Designing a minibinder for SoxS

An exposed phenylalanine marks the binding site on SoxS, a regulatory protein from Alphaproteobacteria. Around it lie prolines, leucines and other aromatic rings, bordered by charged side chains.

The target sequence is: MRRLNVAGALVGSALLAGLSALPTPGTAAELIMVEQPGCSWCMVWNEEIGVAYPKTDEGKRAPLRRVDITDGWPEDLDNIQRERLTPTFILLEDGEEIARLRGYPGEHFFWPLLSDMLEQLEEHRKSGS

The 63-residue starting binder is: EKKFHYNFTEEEKKEFAKEHFERLIKLFKKNGMSPEDILQYLKYIKEMTGLDPEEVFKIFERL

That phenylalanine, target F109, meets the binder's M33, D37, Q40 and Y41. Each mutant is compared with the parent sequence, meaning the best design so far. All structures and binding changes here are computed predictions, not measurements.

Problem. The first mutant combines F4Y, K26R, D37L and Y44M. Loop residue F4 has no steady partner, while K26 in helix 1 pairs with target D116. In helix 2, D37 hydrogen-bonds to target H108, and Y44 lies against target W41, Y104 and P105. True or false: these substitutions change predicted binding very little.

Solution. False; predicted binding deteriorates sharply, and no reliable complex emerges. Losing the ring at 44 is a plausible cause, though no substitution is tested alone.

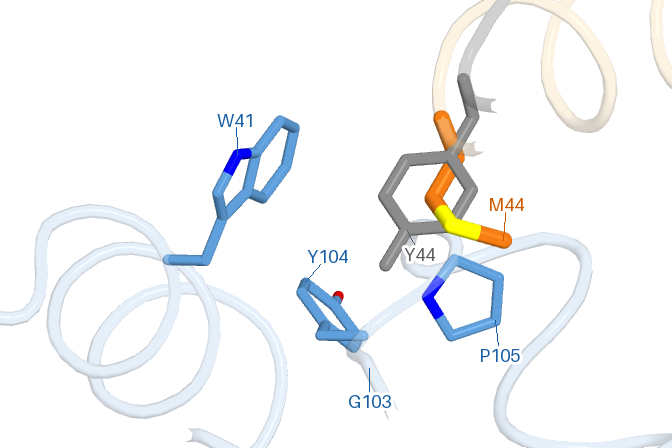
Y44M beside target W41, Y104 and P105, with the old side chain gray, the new one orange and target residues blue. Throughout, dashed lines are the polar contacts of just the one model drawn; the text goes by what most predictions agree on, which may be fewer bonds.

Problem. N31, in binder helix 1, makes no lasting contact with SoxS. Say whether N31H raises predicted binding.

Solution. It does, and N31H enters the parent sequence. H31 rests on target P112, probably because a flat ring suits proline's nonpolar face. Elsewhere, binder Y6 reaches target R84 and binder L27 reaches target F109, while binder K26 loses its salt bridge.

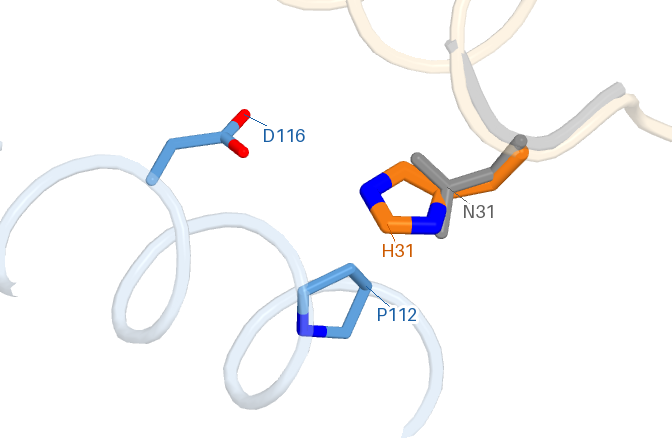
N31H with target P112 and D116.

Problem. Consider F16Y, L27E, K30E and Y44L. In helix 1, F16 touches target L85 and R102, L27 covers target F109, P112 and L113, and K30 pairs with target D116 and E119. Y44 hydrogen-bonds to the backbone of target Y104. Does this mutant leave predicted affinity intact?

Solution. No, predicted affinity drops steeply, and the binder cannot be placed with confidence. The glutamates may be responsible, since one would put charge on a hydrophobic patch and the other would face acidic side chains.

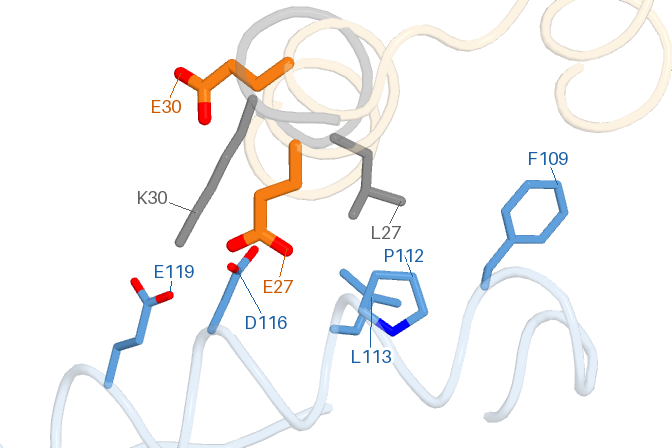
L27E and K30E overlaid on the parent's pose, with target F109, P112, L113, D116 and E119.

Problem. This mutant carries F4L, H20E, L27M and Y41M. In the parent sequence, F4 touches target S40, H20 hydrogen-bonds to the backbone of target R102, and L27 and Y41 both lean on target F109. Is modelled binding preserved?

Solution. No, modelled binding is greatly reduced. Without a dependable structure, we can only suspect that flexible methionines fit poorly around target F109, or that glutamate cannot replace histidine's hydrogen bond.

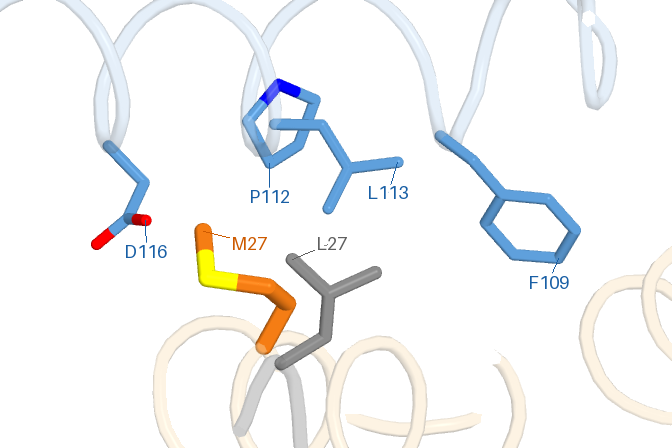
L27M near target F109, P112 and L113.

Problem. Take H5N, R23L, Y44W and E47N. Loop residue H5 has no stable contact. R23, in helix 1, touches target L101 and L113 and bonds to the backbone of target R100. Y44 covers target W41, Y104 and P105, and E47 grazes that same tryptophan. Is the mutant predicted to bind more strongly?

Solution. Yes, it is predicted to bind more strongly, and all four substitutions are kept. N5 hydrogen-bonds to target Q36, L23 retains only target L113, and N47 still just grazes target W41. W44 keeps tyrosine's contacts, including the backbone bond, and adds target G103. The broader ring and the new loop bond may both help.

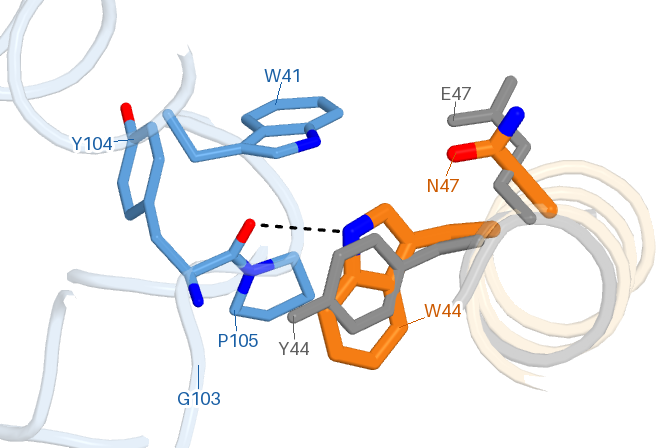
Y44W and E47N with target W41, G103, Y104 and P105.

Problem. Binder Q40, in helix 2, lies against target F109. True or false: Q40K changes computed binding very little.

Solution. True, so the parent sequence stands. K40 also rests on target F109, suggesting that either side chain's nonpolar stem can serve.

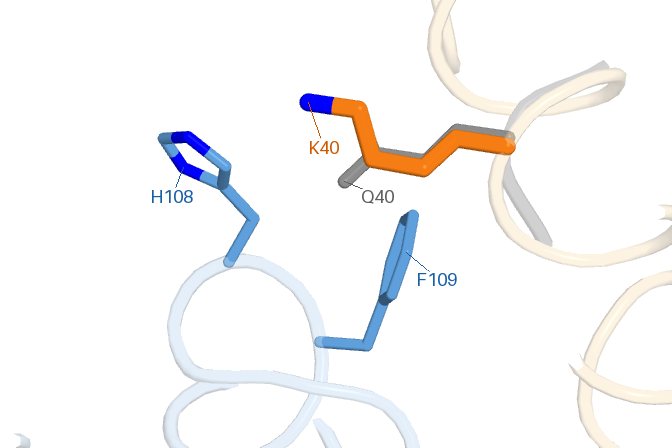
Q40K beside target H108 and F109.

Problem. Here the substitutions are Y6D, F16Y, K30R and D37T. Loop residue Y6 touches target R84, F16 meets target L85 and R102, K30 pairs with target D116 and E119, and D37 bonds to target H108. Say whether the combination raises predicted binding.

Solution. It doesn't; it lowers predicted binding. R30 keeps the salt bridges and Y16 adds a bond to the backbone of target R102, but D6 loses steady contact and T37 gives up the hydrogen bond. Those losses may outweigh the gains.

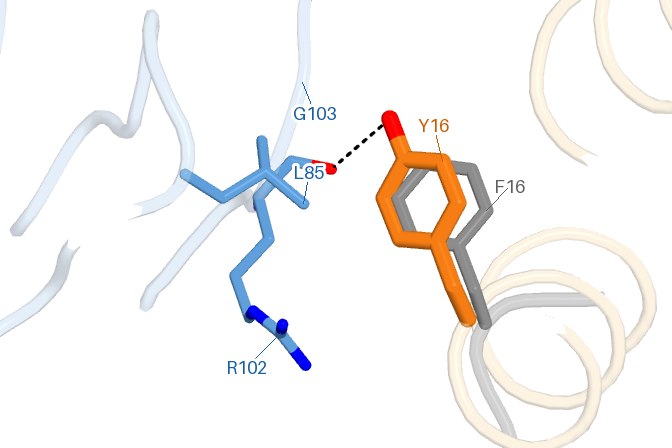
F16Y with target L85, R102 and G103.

Problem. Now try Y6E, F16E, L27N and H31N. Y6 rests on target R84, F16 on target L85 and R102, and both L27 and H31 on target P112. Does the mutant leave expected affinity intact?

Solution. No, expected affinity falls a long way, with no convincing bound arrangement. Replacing rings and a leucine with charged or polar groups probably removes too much nonpolar packing.

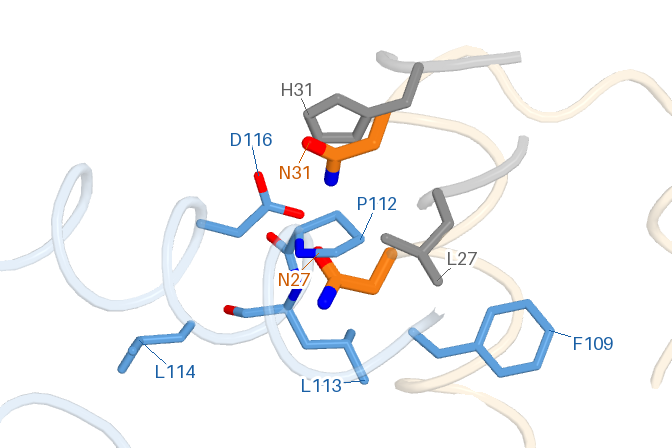
L27N and H31N overlaid on the parent's pose, near target F109, P112 and L113.

Problem. Binder I38 sits in helix 2 without a regular target partner. Is predicted binding preserved in the I38V mutant?

Solution. Yes, it is essentially preserved in the prediction, and the parent sequence keeps I38. Valine also stays off the target, so trimming a carbon here seems to matter little.

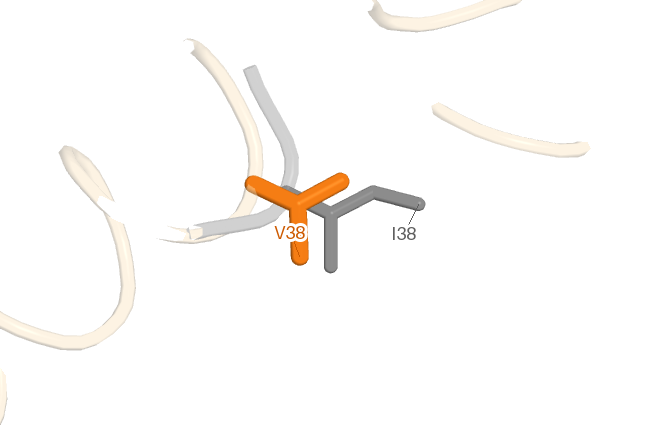
I38V, with no target residue close enough to draw.

Problem. Binder Y41, in helix 2, presses against target P105 and F109. Is the Y41F mutant predicted to bind more strongly?

Solution. No, it is predicted to bind more weakly. F41 touches the same residues, so the contacts do not explain why removing the hydroxyl hurts.

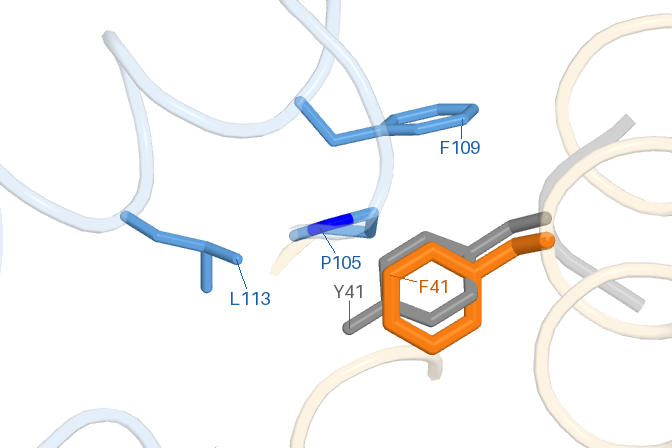
Y41F with target P105, F109 and L113.

Problem. The binder's loop residue N5 hydrogen-bonds to target Q36. True or false: N5D changes modelled binding very little.

Solution. True, and N5 stays. D5 only brushes target Q36, which suggests that this hydrogen bond contributes little by itself.

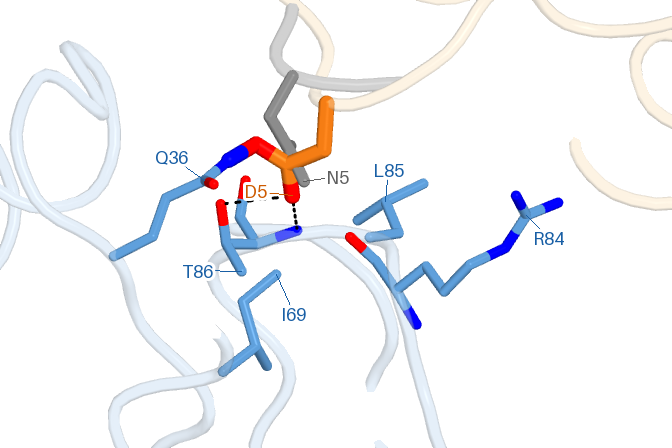
N5D near target Q36, R84, L85 and T86.

Problem. K2P, F4P and D52T all fall in binder loops. K2 and D52 lack steady target partners, and F4 skims target W41 and T86. Say whether these substitutions raise predicted binding.

Solution. They do, and all three join the parent sequence. P2 nestles against target S40, W41 and V44, while P4 hardly touches and T52 stays clear. Binder N47 now packs against target W41 and hydrogen-bonds to it. Proline restricts backbone motion, so a stiffer loop may complement the new packing, though no substitution can be credited alone.

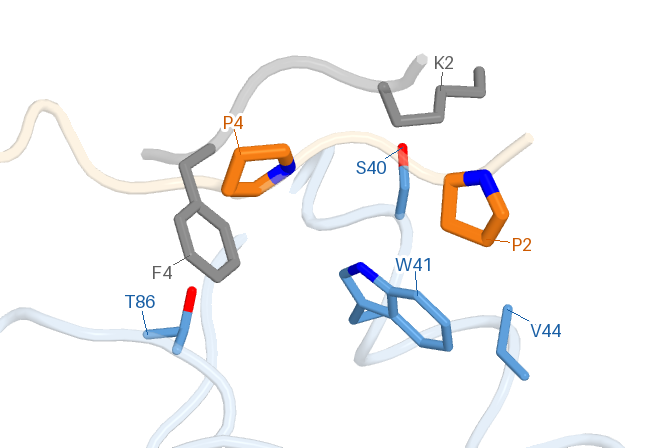
K2P and F4P with target S40, W41, V44 and T86.

Problem. P2A, K3Q, Y6N and F8Y alter the same N-terminal loop. P2 meets target S40, W41 and V44, with K3 at the fringe of that patch. Y6 touches target R84 and L85, and F8 shares the latter. Does this mutant leave computed affinity intact?

Solution. No, computed affinity drops. Y8 holds on to target L85, but A2, Q3 and N6 make only glancing contact, and binder N47 loses its packing. The smaller side chains at 2 and 6 probably loosen the loop's fit.

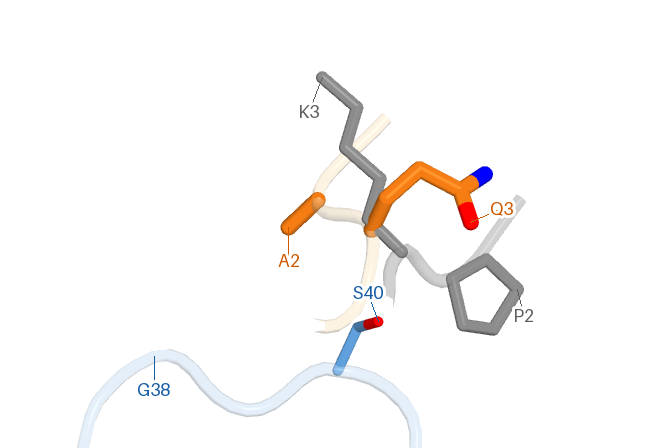
P2A and K3Q near target G38 and S40, with the parent overlaid on the mutant's pose.

Problem. Q40K returns in the current parent sequence, where Q40 still touches target F109. Is predicted binding preserved?

Solution. Yes, predicted binding is essentially unchanged, and Q40 is retained. Lysine again makes the same contact, so its charge appears to matter little.

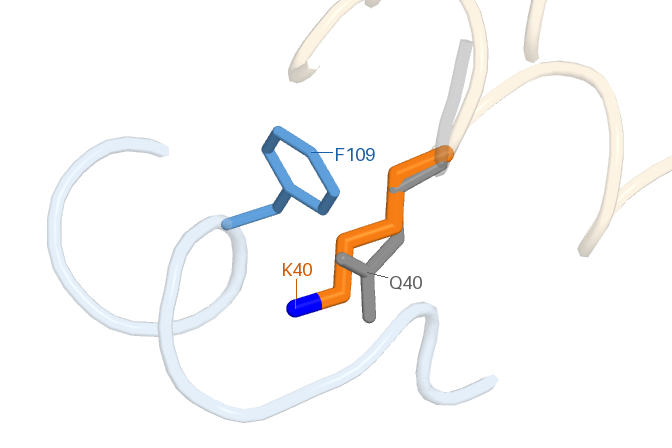
Q40K with target F109.

Problem. Consider N5D, Y6R, K30D and N47D. N5 bonds to target Q36, Y6 lies on target R84 and L85, K30 pairs with target D116 and E119, and N47 bonds to target W41. Is the mutant predicted to bind more strongly?

Solution. No, the prediction is weaker binding. D5 bonds to target T86 instead, R6 keeps only target L85, D47 disengages, and D30 brings a negative charge close to target D116. Since N5D alone is neutral in an earlier parent, that repulsion and the losses at 6 and 47 are likelier causes.

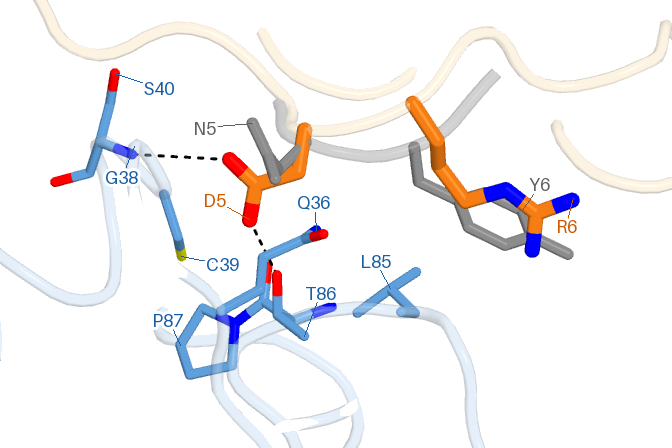
N5D and Y6R with target Q36, C39, L85 and T86.

Problem. This mutant has Y6F, F16L, E19R and L27F. Y6 and F16 share target L85, E19 in helix 1 forms a salt bridge with target R102, and L27 covers target F109, P112 and L113. True or false: predicted binding changes very little.

Solution. False; predicted binding deteriorates severely, leaving no trustworthy structure. R19 may repel target R102, and the substitutions at 16 and 27 may have the wrong shapes despite being hydrophobic.

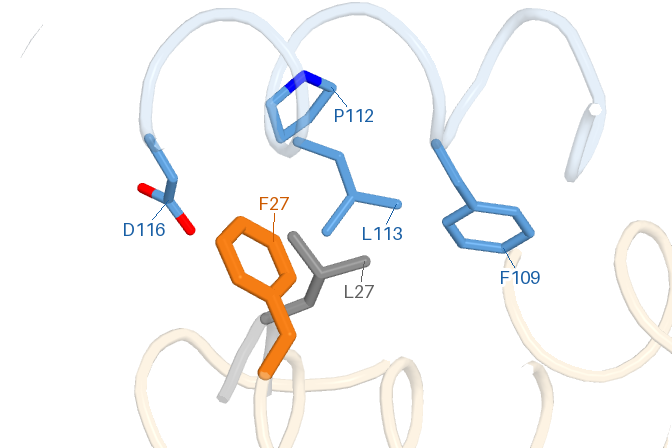
L27F with target F109, P112, L113 and D116.

The best design carries K2P, F4P, H5N, R23L, N31H, Y44W, E47N and D52T. It is predicted to bind far better than the start, with a confidently modelled interface.

Its sequence is: EPKPNYNFTEEEKKEFAKEHFELLIKLFKKHGMSPEDILQYLKWIKNMTGLTPEEVFKIFERL

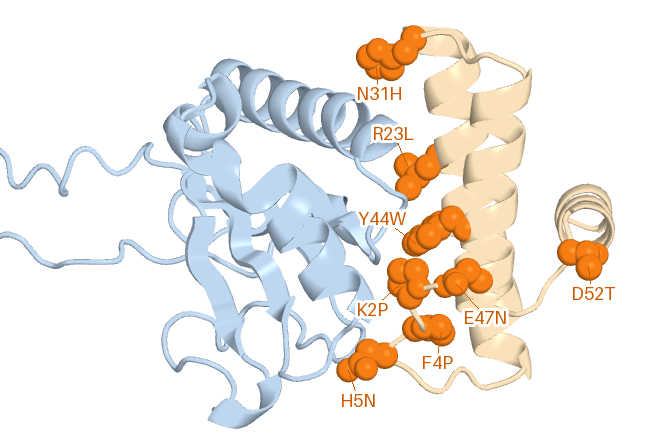
The final complex, with the target pale blue, the binder pale orange and side chains that differ from the start as orange spheres.

The predictions favor covering the target's hydrophobic patch of P105, F109, P112 and L113 with binder L23, L27, H31 and Y41. Single substitutions support histidine over asparagine at 31 and tyrosine over phenylalanine at 41. Evidence from combined substitutions points to tryptophan at 44 against target G103 to P105, proline at 2 and asparagine at 47 around target W41, and aromatic rings at 6 and 16 near target L85.

At the edges, the predictions favor complementary partners: a positive residue at binder position 30 for target D116 and E119, glutamate at 19 and histidine at 20 for target R102, and aspartate at 37 for target H108. Binder positions 5, 38 and 40 tolerate the single substitutions tried. Judging from the combined mutants, avoid facing like charges, placing polar groups at 27, and shrinking the side chains at 2, 6, 16 or 44.